The binder covers a largely helical surface of its target, a bacterial HxlR-type helix-turn-helix domain protein. Much of that surface is hydrophobic, with polar and charged side chains around its margins.

Target sequence: MQTNTDTERASCIVERTLDVIGGRWKVLILRELFQGVKRFNELQRALKGITQKMLTQQLREMESHGIVHREIYLQVPPKVEYSLTPLGESLKPIIDAMHEWGVKYLNQNN

Starting binder, a 71-residue miniprotein: SGALRRAFERFIERERARARRRGRELPFSAEAVGDLLRIADRIERHLRRVAAQSPEPARGLLRFFQSLLSQ

Modelled complex:
Amino acid sequence: MQTNTDTERASCIVERTLDVIGGRWKVLILRELFQGVKRFNELQRALKGITQKMLTQQLREMESHGIVHREIYLQVPPKVEYSLTPLGESLKPIIDAMHEWGVKYLNQNN
Amino acid sequence: SGALRRAFERFIERERARARRRGRELPFSAEAVGDLLRIADRIERHLRRVAAQSPEPARGLLRFFQSLLSQ
């Protein structure tokens, strides 16, 4: 019988430390968008625990920074998609390094 | 400029001070701190590279990292 307790503790530690070193949600959003274009509900499902209000706020900020692009397709109902700008894409090596740092040093039980 | 590196250093010092006040082991090994500061240097080099090409994207990127570190 396997237990998820150690995996869950390590995951919580990683999430808390990502918050500490800067913008837990912004890093996670970037990592989702590196995979390709996403709709709002796809992002919300991938980012466990984020509220709709918080996700909206983060995406709006990242759009204002020139990192995220929001595309609205005029149809009924309207379709909204999120993607990375070329500037946002350029962050991949840095964001990967930050994620690897968290896994290496903060994914330990302690 | 080194401003981002200093921001990470100040953050690390605050976390270590908090751990000492609670009588706990320091939160980051010397290796972890070193690697984190190297990431800060990479971010700063990237900002300089973007700024050399165009100032507007560089300002956006700076605001992004400022918001990232303040949250």

At the start, the binder's second helix runs from target Trp101 and Tyr105 past Ile94 to Leu87. Its third helix reaches from Leu87 across Leu91 and His65 to Gly23, while its first touches Val20. All structures and outcomes here are computed predictions of binding, with nothing measured. Each variant is built from and compared with the baseline, the best design so far.

Per the model, Q71S probably leaves recognition of the target intact. The binder's terminal Gln71 only grazes target Gly23, and serine brushes Gly23 and Asp19 just as lightly. Little seems to rest on this exchange of polar side chains, and the baseline stays.

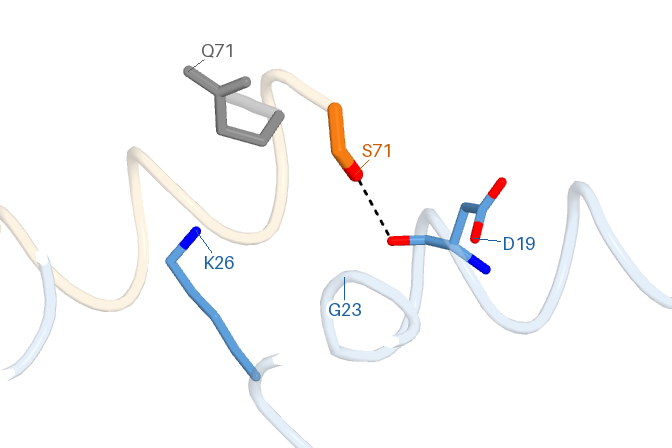
Q71S near target Asp19, Gly23 and Lys26, with the old side chain gray, the new one orange and target residues blue. Each close-up shows one of several predicted models, with close polar atoms joined by dashes; the text follows the consensus of the predictions, so the two can differ.

Checked in silico, F64M looks like a downgrade. In the third helix, binder Phe64 nestles among target Lys26, Leu30, Met62, His65, Ile67 and Leu91. Methionine keeps only His65 and Ile67, the binder shifts, and the salt bridge from its Asp35 to target Lys104 breaks. A flexible chain probably fills this pocket less well than a broad, rigid ring, so Phe64 stays.

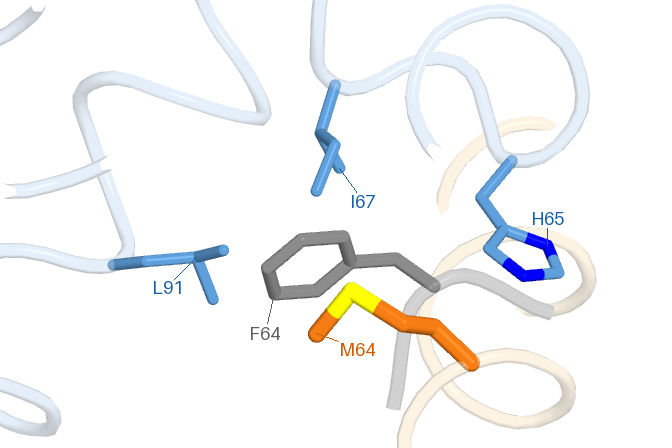
F64M with target His65, Ile67 and Leu91, the old binder overlaid on the new pose.

R42L appears to improve predicted binding. Arg42, on the binder's second helix, skims target Pro93, Ile94 and Ala97, whereas leucine skims only Ile94. Farther off, binder Arg18 gains contact with target Arg16. An uncharged, helix-friendly residue may suit this nonpolar edge, although the contacts do not clearly explain the gain. This variant becomes the baseline.

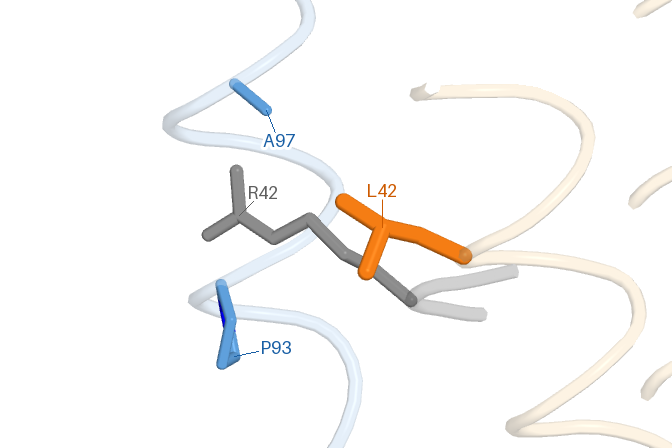
R42L beside target Pro93 and Ala97.

With F11L/R22E/Q71M, the modelled complex strengthens. In the binder's first helix, Phe11 lies against target Arg16, Thr17 and Val20, while leucine meets Ile21 instead. Position 22 has no steady contact either way, and Met71 gives up the glutamine's contact with target Asp19. Binder Ser67 gains a hydrogen bond to target Lys26, as Phe8 and Leu69 leave target Val20. No mutation can be credited alone, and all three are carried forward.

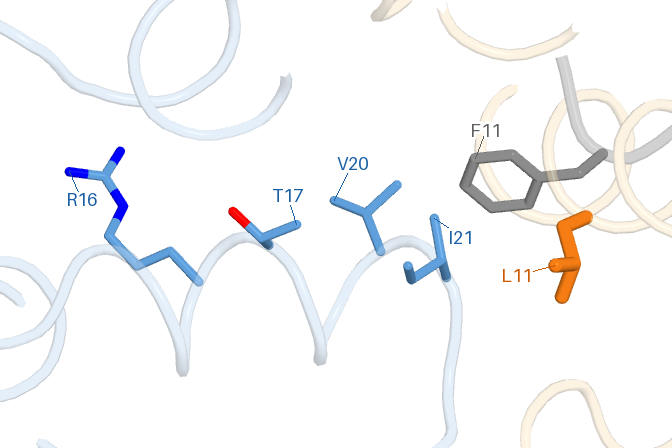
F11L with target Arg16, Thr17, Val20 and Ile21.

The model's output for E25P/I43A/P57A is essentially unaltered binding. Binder loop position 25 stays clear of the target. Alanine at 43 still reaches target Ile94, Ala57 loosens the proline's contact with target Leu87, and binder Leu68 picks up target Met98. The smaller side chains seem tolerated in this combination, but the baseline is unchanged.

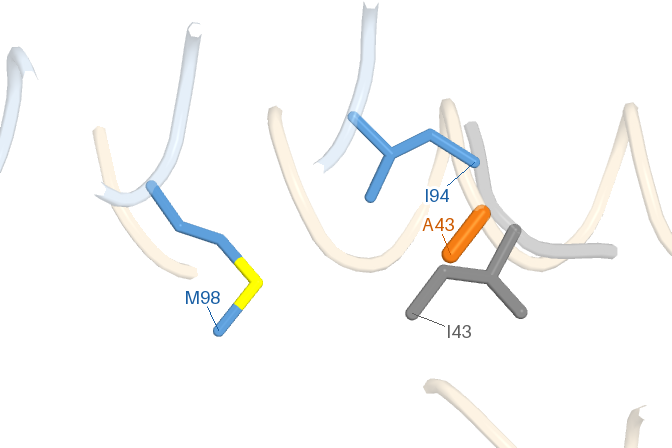
I43A beside target Ile94 and Met98.

The E31D/R63Q/F64P variant is predicted to bind far more weakly than the baseline. Binder Asp31 keeps contact with target Tyr105, but Gln63 loses target His65 and Pro64 abandons the phenylalanine's pocket entirely. The binder shifts, and its Phe65 leaves target Leu91 and Ile94. Proline, which lacks a backbone NH and disrupts helices, is the likeliest cause, though it is not tested alone. The variant is dropped.

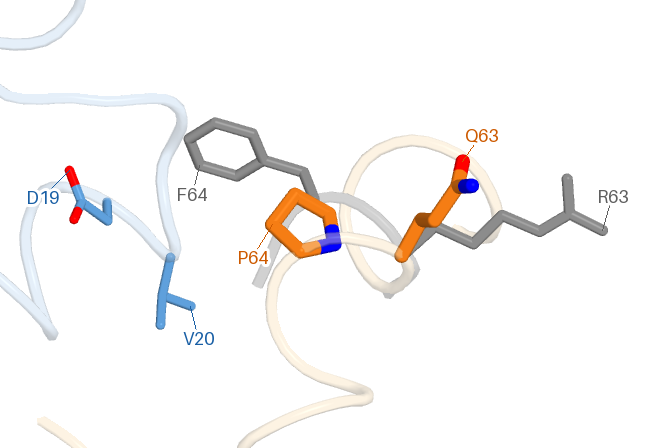
F64P and R63Q with target Asp19 and Val20, the old binder overlaid on the new pose.

Per the model, E15A/A32T/L42I probably impairs recognition severely. Binder Ala15 loses a faint contact with target Asp19 and Val20, while Ile42 still grazes Ile94. Thr32 packs against target Trp101 and hydrogen-bonds to Gln108, but Tyr105 loses its contacts with binder positions 31, 32 and 35. The branched threonine may crowd a spot where alanine fits, and both threonine and isoleucine favor helices less than the residues they replace. None is kept.

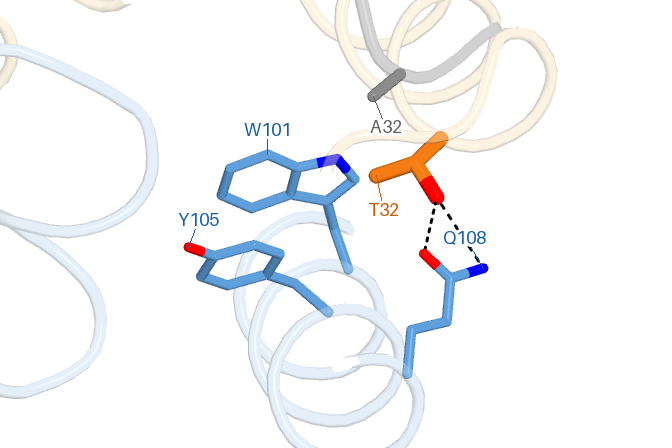
A32T with target Trp101, Tyr105 and Gln108.

Checked in silico, E31K/P57V/F64Q looks like a major downgrade. The model cannot place this binder reliably, so its new contacts are unknown. In the baseline, these positions meet target Tyr105, Leu87 and the pocket around Leu30, respectively. Polar glutamine may be ill suited to that pocket, and Lys31 could repel target Lys104, but both explanations are conjecture. The baseline stands.

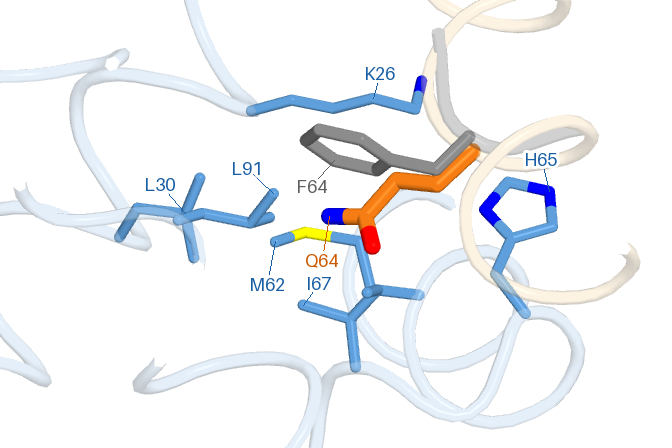
F64Q with target Lys26, Leu30, Met62, His65, Ile67 and Leu91, the variant overlaid on the baseline pose.

F64V appears to impair predicted binding sharply. Valine retains only target His65 and Ile67, and the binder moves, its Leu11 leaving target Ile21 and its Leu68 no longer packing against Gly23. This single mutation suggests that hydrophobicity is not enough without the ring's reach and shape. Phe64 is retained.

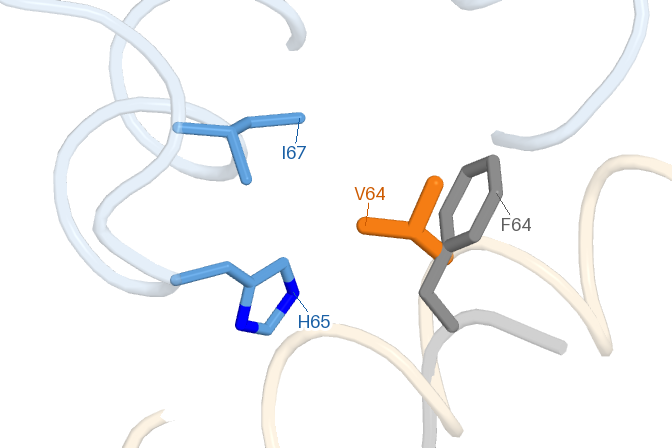
F64V with target His65 and Ile67, the old binder overlaid on the new pose.

With A17E, the modelled complex holds about as before. Neither residue at this position in the binder's first helix makes steady contact with the target, which probably explains why the added charge matters so little. The baseline keeps alanine.

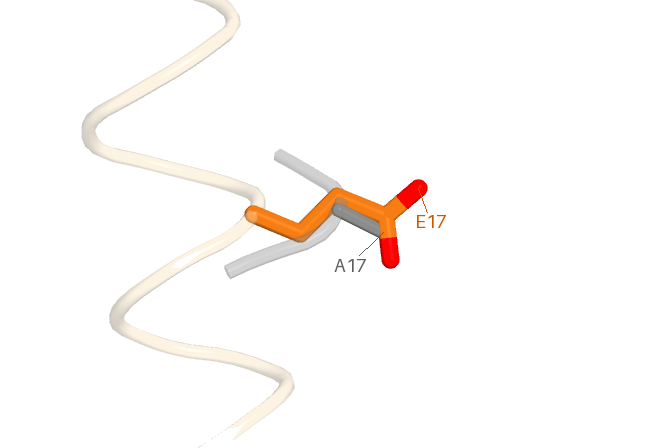
A17E, with no target residue close enough to be drawn.

The model's output for S67D is roughly unchanged binding. Binder Ser67 hydrogen-bonds to target Lys26 and Glu61. Aspartate instead bonds to and packs against His65, while sitting near the like charge of Glu61, and binder Arg63 loses its own His65 contact. Gains and losses may cancel at this polar rim, and serine stays.

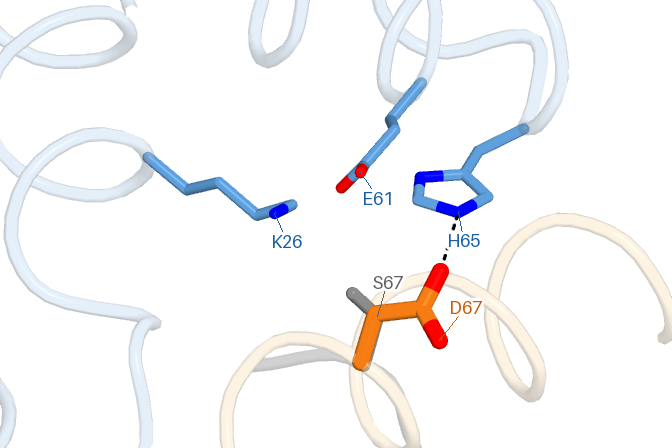
S67D among target Lys26, Glu61 and His65.

The F8L/L42N/L69Q variant is expected to be a much weaker binder. Leu8 gains contact with target Val20 and Ile21, while binder Leu11 loses Ile21. Asn42 and Gln69 touch the target only lightly, like the leucines they replace. The binder's salt bridge to target Lys104 and hydrogen bond to Lys26 both disappear. Swapping leucines for polar amides might unsettle the binder's helices, but the cause is not isolated. The variant is discarded.

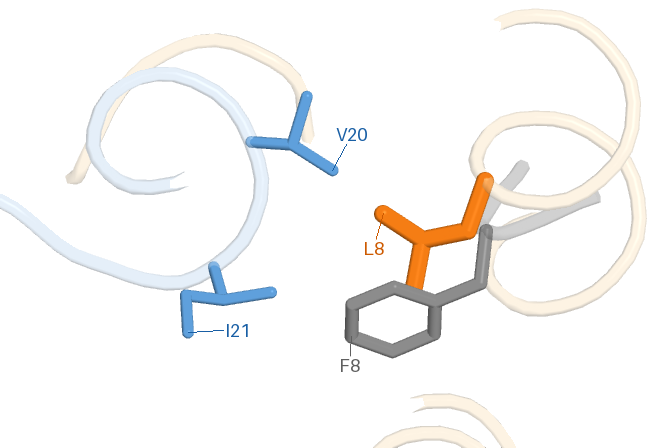
F8L with target Val20 and Ile21, the old binder overlaid on the new pose.

Per the model, F8Y/G60A/L61F/L68F probably damages recognition badly. Binder Tyr8 hydrogen-bonds to the backbone of target Ile21, and Ala60 grazes His65 as glycine does. Phe61 adds target Ile67 to the leucine's contacts, and Phe68 adds Gly22. However, binder Leu11 loses target Ile21, His46 loses its hydrogen bond to Ser90, and Val50 leaves Leu87. The extra bulk may push neighboring parts of the interface apart, and the baseline is kept.

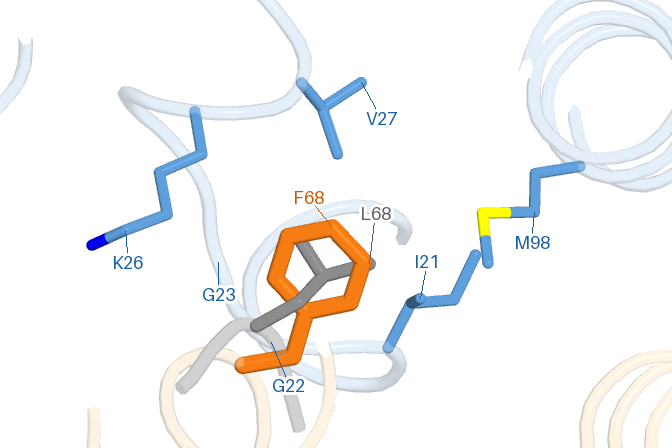
L68F with target Ile21, Gly22, Gly23, Lys26, Val27 and Met98.

Checked in silico, L4V/L11F/I43A/L47Y looks like an upgrade. Binder positions 4 and 47 have no steady target contact before or after, the restored Phe11 gives up target Ile21, and Ala43 keeps Ile94. The new contacts lie elsewhere: binder Phe8 reaches target Met98, Phe28 reaches Leu106, and Phe64 trades Lys26 for Ile95. Repacking within the binder may seat these rings better against hydrophobic residues. All four mutations enter the baseline, with none individually credited.

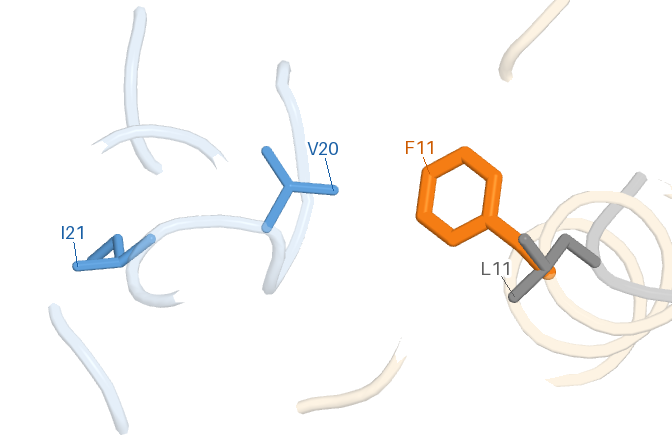
L11F near target Val20 and Ile21.

F8A/E15Q/E22I/F64M appears to weaken predicted binding greatly. Binder Ala8 no longer reaches target Met98, Gln15 loses a faint touch on Leu18, and position 22 remains out of contact. Met64 occupies part of the pocket and picks up target Lys26, but misses His65, Leu91 and Ile95. The salt bridge to target Lys104 also goes. Removing both rings plausibly costs hydrophobic packing, consistent with F64M alone, and the variant is set aside.

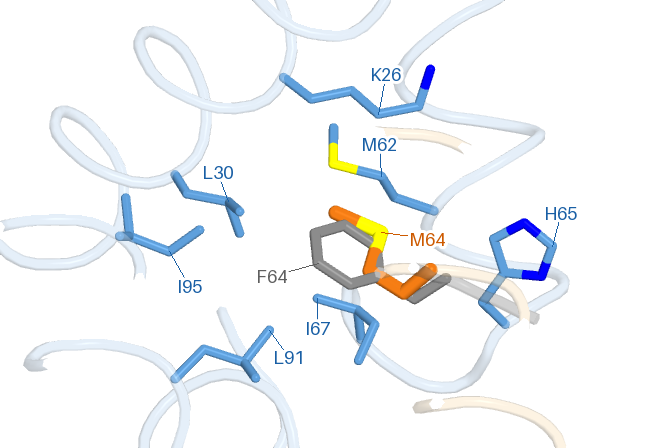
F64M with target Lys26, Leu30, Met62, His65, Ile67, Leu91 and Ile95.

With F28L/A40L/H46L, the modelled complex weakens considerably. In the binder's loop, Leu28 keeps target Trp101 but loses Leu106, while Leu40 makes no steady target contact. Leu46 packs against target Ser90, Leu91 and Ile94 but cannot form the histidine's hydrogen bond to Ser90. Binder Phe8 and Ala43 also lose their contacts. The added nonpolar contact apparently fails to offset these losses, so the baseline holds.

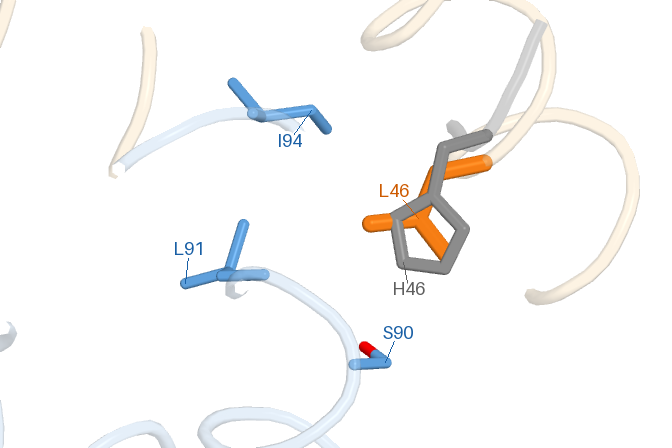
H46L with target Ser90, Leu91 and Ile94.

The best design overall differs from the start by L4V/R22E/R42L/I43A/L47Y/Q71M. It is predicted to bind far better, with a confidently modelled interface.

Final binder: SGAVRRAFERFIERERARARREGRELPFSAEAVGDLLRIADLAERHYRRVAAQSPEPARGLLRFFQSLLSM

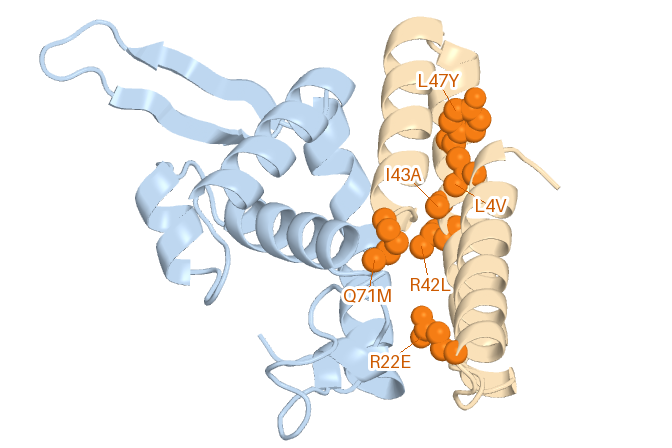
The final complex, with the target pale blue, the binder pale orange and side chains that differ from the start as orange spheres.

Above all, the predictions favor phenylalanine at binder position 64, filling the pocket of target Leu30, Met62, His65, Ile67, Leu91 and Ile95. Every variant that replaces it fares worse. Binder Leu61, Phe65 and Leu68 extend this hydrophobic face, while Val50 covers target Leu87, and Leu36 and Ile39 meet Trp101. The favored design also places the rings of Phe8 on target Met98 and Phe28 on Trp101 and Leu106, with leucine at 42 beside Ile94 and room for alanine at 43.

At the margins, the predictions favor acidic binder Glu31 and Asp35 against target Lys104 and Tyr105, a small Ala32 beside them, and His46 hydrogen-bonded to target Ser90. Positions 17, 67 and 71 tolerate the single changes tried. The clearest things to avoid are smaller or more flexible residues at 64 and, judging from combined mutations, added bulk at 32, 61 and 68, polar amides at 42 and 69, and new contacts that come at the expense of established ones.